The target is a bacterial SCP orthologue domain-containing protein from Actinomycetes, or possibly one domain of it. Its site combines helices and loops, and the binder is an antibody Fv.

Target sequence: MSNRRRIKVEAGRRALNDWRATDAPDRTTLATAVRYSLEELATRAPGNTVEVRVPPFGVTQCIAGPTHTRGTPPNVVETDADTWLALVTGALTWAQAVDAARVSATGTRSDLGEHLPLWP

Starting design: VH: EVKLVESGGGLVKPGGSLKLSCAASGFTFDLFTMSWVRQTPEKRLEWVVSIEVDGKKNYLDSVKGRFTVSRDNARNILYLQMTSLRSEDTAMYFCARNTIKGSPGPFGMKVWGAGTSVTVSS VL: DVLMTQTPLSLPVSLGDQASISCRSSQTLLDSNGNNYLDWFLQKPGQSPKLLIYKASNRASGVPDRFSGSGSGTDFTLKISRVEAEDLGVYYCFQSLHVPYTFGGGTKLEIK

The site includes target W19, R20, A21, A86 and Q96 in helices, and T22, D23, P25, A91, L92 and R102 in loops. Numbering is sequential along VH and VL rather than following an antibody scheme. All structures here are computed, and every verdict on binding is a prediction from scoring a modeled interface, not a measurement.

Round 1: What happens with VH D30->Y, L31->Q and D54->Y together? VH D30 forms a salt bridge with target R102, VH L31 rests against target D82, A86 and L92, and VH D54 grazes target Q96.

Result: A large predicted loss, with no reliable placement of the antibody. Removing a charge pair and a hydrophobic contact could both hurt, but their effects cannot be separated.

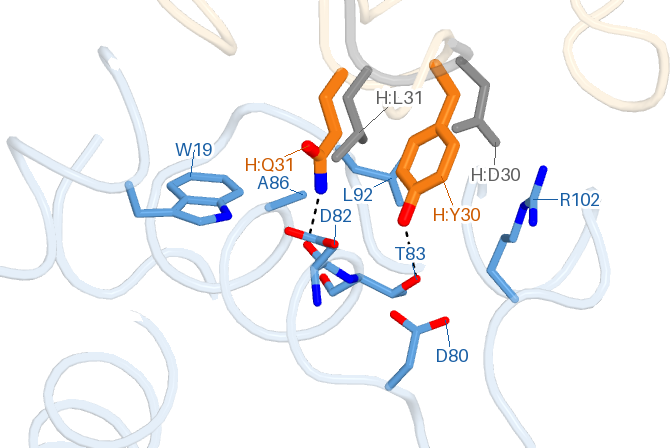
VH L31->Q and D30->Y near target D82, A86, L92 and R102, with old side chains gray, new ones orange and target residues blue. These views use one predicted model apiece and draw its polar contacts as dashes; only those that persist from model to model count as bonds in the text.

Round 2: How does VH K101->Q fare? This CDR-H3 lysine hydrogen-bonds to the backbone of target W19 and T22, lies against W19 and R20, and shares a backbone-to-backbone hydrogen bond with R20.

Result: Predicted binding is far weaker, and the pose is uncertain. Backbone oxygens attract positive groups, so the shorter, neutral glutamine probably lacks the charge or reach this spot favors.

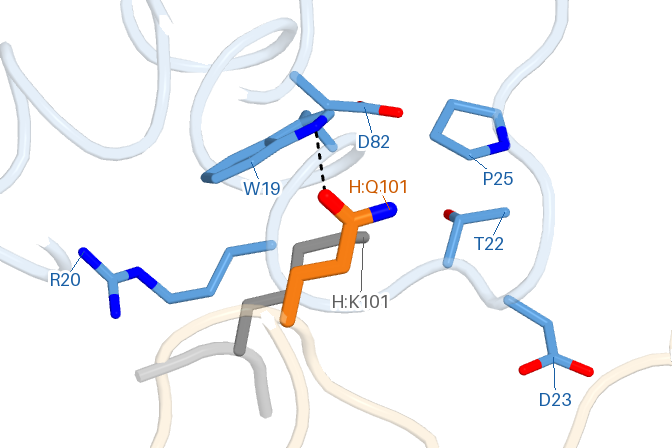
VH K101->Q beside target W19, R20, T22 and D23.

Round 3: What about VH T28->H, G102->E and V111->I? In CDR-H1, VH T28 hydrogen-bonds to target D82. In CDR-H3, VH G102 brushes target A91, while VH V111 has no consistent contact.

Result: The variant ranks far worse and has no dependable pose. All three side chains grow, so crowding is possible, though no single culprit emerges.

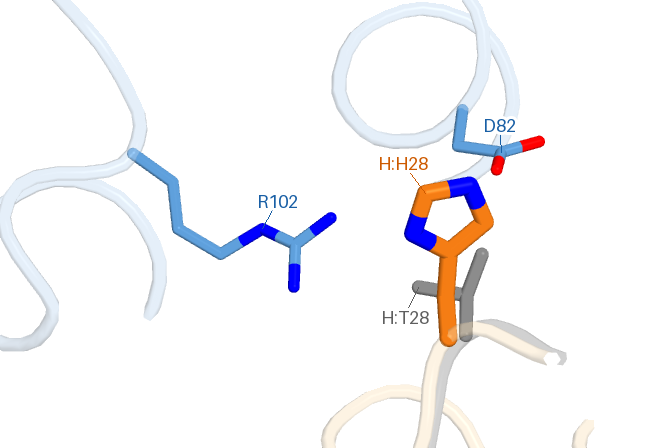
VH T28->H, overlaid on the earlier design's pose, with target D82 and R102.

Round 4: Where do VH L31->F, D54->W and G102->S lead? The CDR-H1 leucine sits against target D82, A86 and L92. The CDR-H2 aspartate only skims target Q96, as the glycine does target A91.

Result: This combination is far inferior by the score, and its placement is unresolved. The new aromatic rings may be too bulky, but the serine could also contribute.

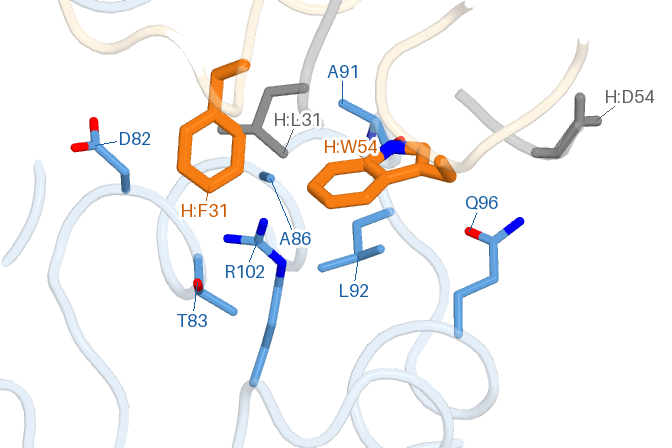
VH L31->F and D54->W with target A86, A91, L92 and Q96.

Round 5: What comes of VH F27->H, G102->V and K110->R? VH F27 and K110 make glancing contact with target D23, and VH G102 with target A91.

Result: It ranks worse, without a trustworthy pose. Such faint original contacts do little to explain the drop.

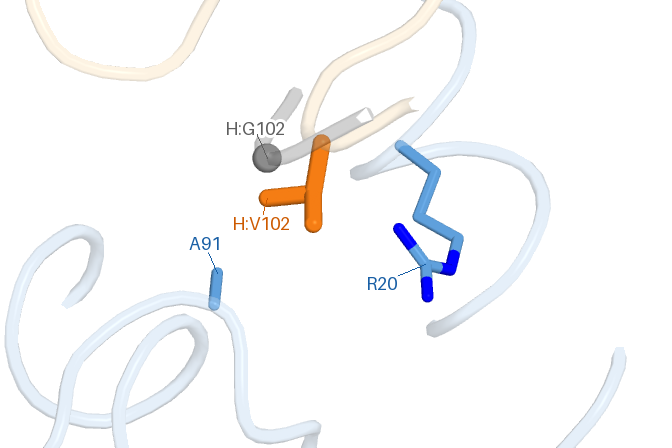
VH G102->V near target R20 and A91.

Round 6: What does VH T28->N do alone? The threonine hydrogen-bonds to target D82.

Result: Predicted binding is about the same, and the substitution is not kept. Asparagine also hydrogen-bonds to target D82, apparently trading one small polar partner for another.

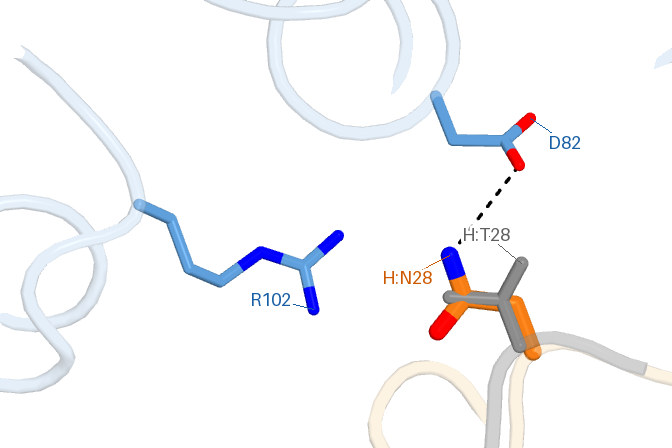
VH T28->N with target D82 and R102.

Round 7: How does VH L31->N compare? The leucine contacts target D82, A86 and L92.

Result: The predicted loss is large, and no convincing pose remains. Target A86 and L92 offer a nonpolar surface, which likely suits a hydrocarbon side chain better than an amide that needs hydrogen-bond partners.

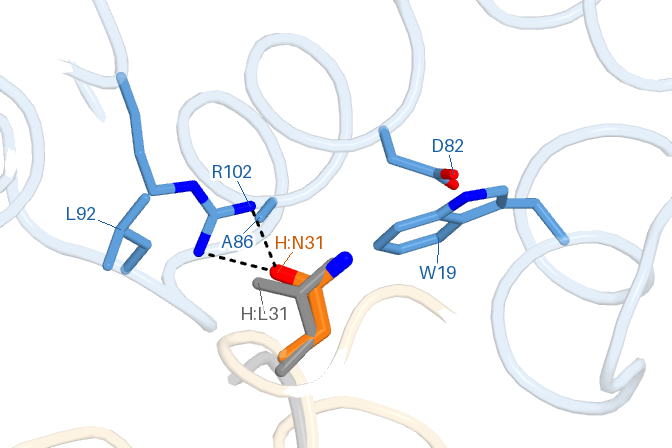
VH L31->N among target W19, D82, A86 and L92.

Round 8: What follows from VH T99->I? This CDR-H3 threonine lies just within reach of target R20 and A21.

Result: It ranks about level, so the starting design remains the running best. Isoleucine touches the same residues just as lightly, and a new contact between VH F27 and target D23 brings no clear benefit.

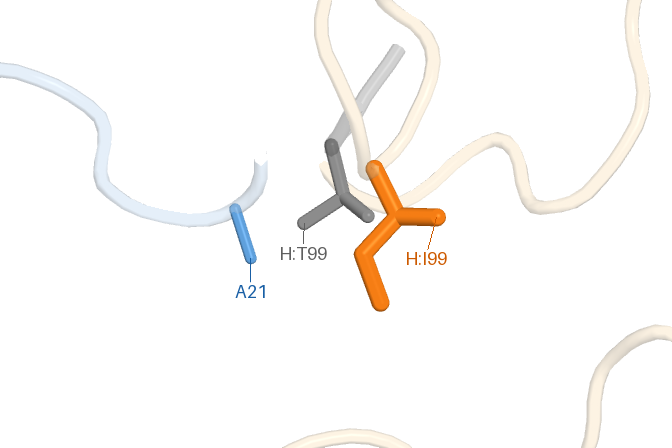
VH T99->I next to target A21.

Round 9: What is the effect of VH T28->D? The original hydrogen bond here is to target D82.

Result: A predicted gain makes this the running best. VH D28 forms a salt bridge with target R102, and VH V53 picks up a backbone hydrogen bond to target Q96. These additions seem to outweigh having a negative charge close to target D82. Neutral asparagine gave no gain here, which points to charge as the useful feature.

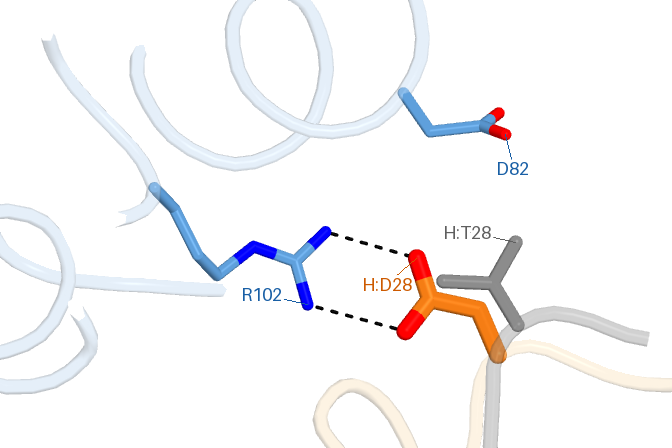
VH T28->D with target D82 and R102.

Round 10: How do VH D30->G, R97->F and K101->D fare together? VH D30 and R97 form salt bridges with target R102 and D23, respectively, while VH K101 engages target W19, R20 and T22.

Result: The variant ranks far worse than the running best and cannot be placed reliably. Stripping positive charge from CDR-H3 and putting an acid near backbone oxygens are plausible causes, though neither is isolated.

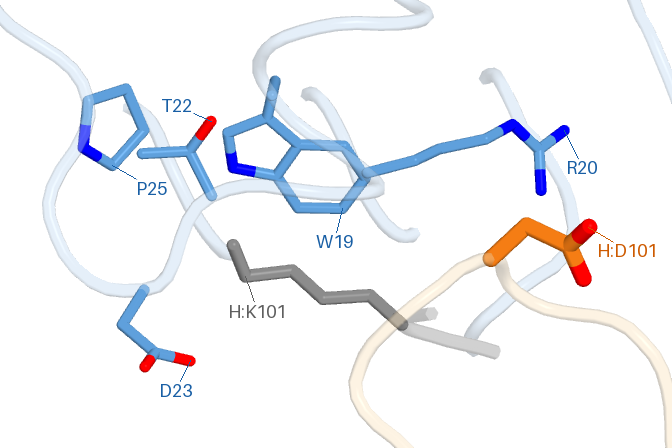
VH K101->D, overlaid on the earlier design's pose, with target W19, R20, T22 and D23.

Round 11: What happens with VH R97->N? This arginine, at the base of CDR-H3, pairs its charge with target D23.

Result: Predicted binding is much weaker. Asparagine still hydrogen-bonds to target D23, and VH F32 and T99 gain contacts with target D23 and A21, respectively, but the bond from VH V53 to target Q96 disappears. A neutral hydrogen bond appears to be a poor replacement for this salt bridge.

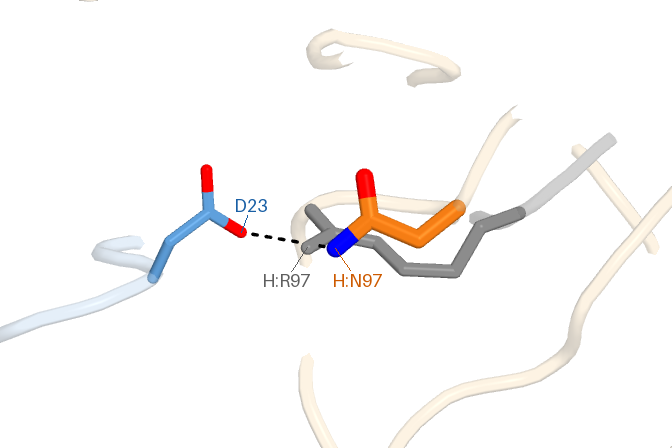
VH R97->N beside target D23.

Round 12: What about VH R97->W? Again, the arginine's partner is target D23.

Result: By the score it is far inferior, with no settled pose. Tryptophan is large but uncharged, supporting the inference that this position needs its positive charge.

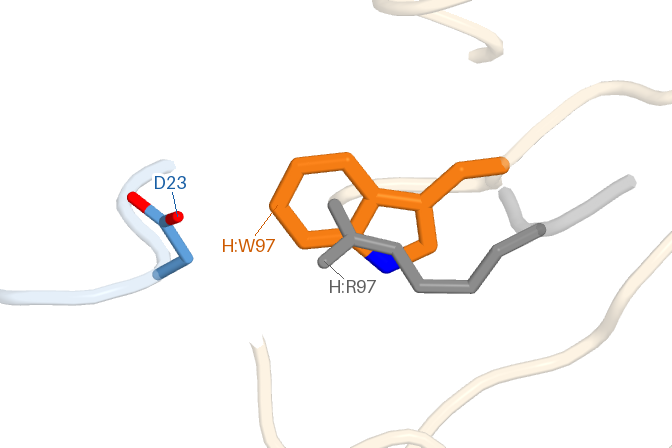
VH R97->W beside target D23.

Round 13: Where does VH D30->I lead? This CDR-H1 aspartate forms a salt bridge with target R102.

Result: The design ranks better and becomes the running best, carrying VH D28 with it. VH I30 gives up the salt bridge and settles against target L92. With VH D28 already paired to target R102, the second acid is probably dispensable, freeing this position for hydrophobic contact.

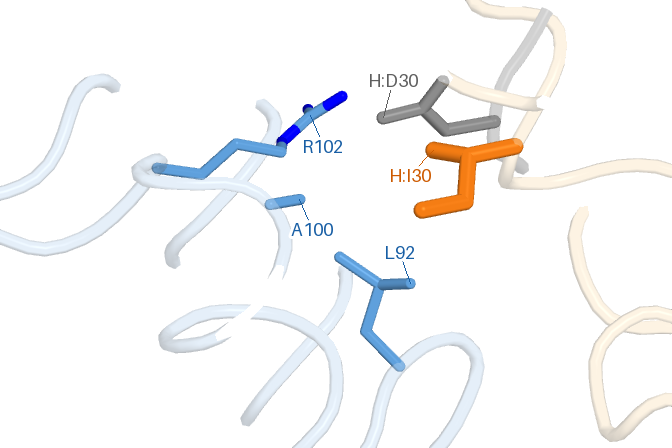
VH D30->I near target L92, A100 and R102.

Round 14: What comes of VH L31->V, N98->I and K101->R? In the running best, VH L31 lies against target W19, A86 and L92, and VH N98 has no stable contact. VH K101 hydrogen-bonds to the backbone of target W19, R20 and T22.

Result: Predicted binding is stronger, and all three substitutions are kept. VH V31 contacts target A91, while VH I98 still has no regular partner. VH R101 preserves the lysine's contacts and adds a hydrogen bond to the backbone of target D23, though VH V53 loses its bond to target Q96. Arginine's broad, positive tip may suit this stretch of backbone, but the credit belongs to the combination.

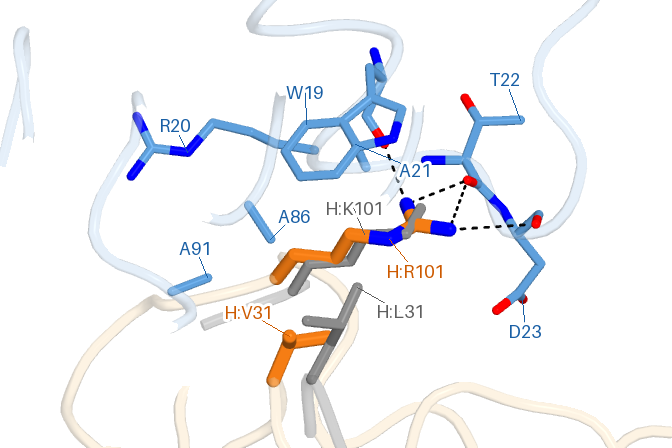
VH K101->R and L31->V with target W19, R20, T22, D23 and A91.

The overall best design carries VH T28->D, D30->I, L31->V, N98->I and K101->R. It ranks far better than the start, and its interface is predicted with confidence.

Final design: VH: EVKLVESGGGLVKPGGSLKLSCAASGFDFIVFTMSWVRQTPEKRLEWVVSIEVDGKKNYLDSVKGRFTVSRDNARNILYLQMTSLRSEDTAMYFCARITIRGSPGPFGMKVWGAGTSVTVSS VL: DVLMTQTPLSLPVSLGDQASISCRSSQTLLDSNGNNYLDWFLQKPGQSPKLLIYKASNRASGVPDRFSGSGSGTDFTLKISRVEAEDLGVYYCFQSLHVPYTFGGGTKLEIK

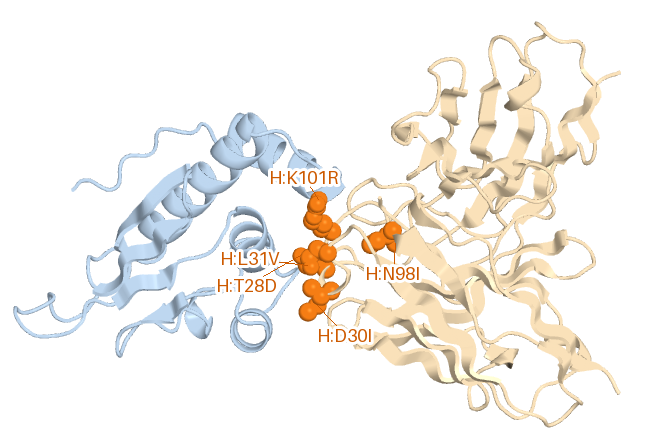
The whole final complex, with the target pale blue, the binder pale orange and side chains that differ from the start as orange spheres.

For this target, the predictions favor an interface carried by CDR-H1 and CDR-H3. In CDR-H3, they favor arginine at VH 97 to pair with target D23, and a long, positive side chain at VH 101 to meet the backbone around target W19, T22 and D23. Between them, VH T99 and I100 cover target A21, with the isoleucine also reaching target R20.

In CDR-H1, they favor an acid at VH 28 facing target R102 and, with that in place, aliphatic side chains at VH 30 and 31 against target L92, Q96 and A91. They argue against neutralizing VH 97 or 101, or putting a polar amide at VH 31. Aromatics at VH 54 and replacements for VH G102 appear only in losing combinations, so the case against those is less certain.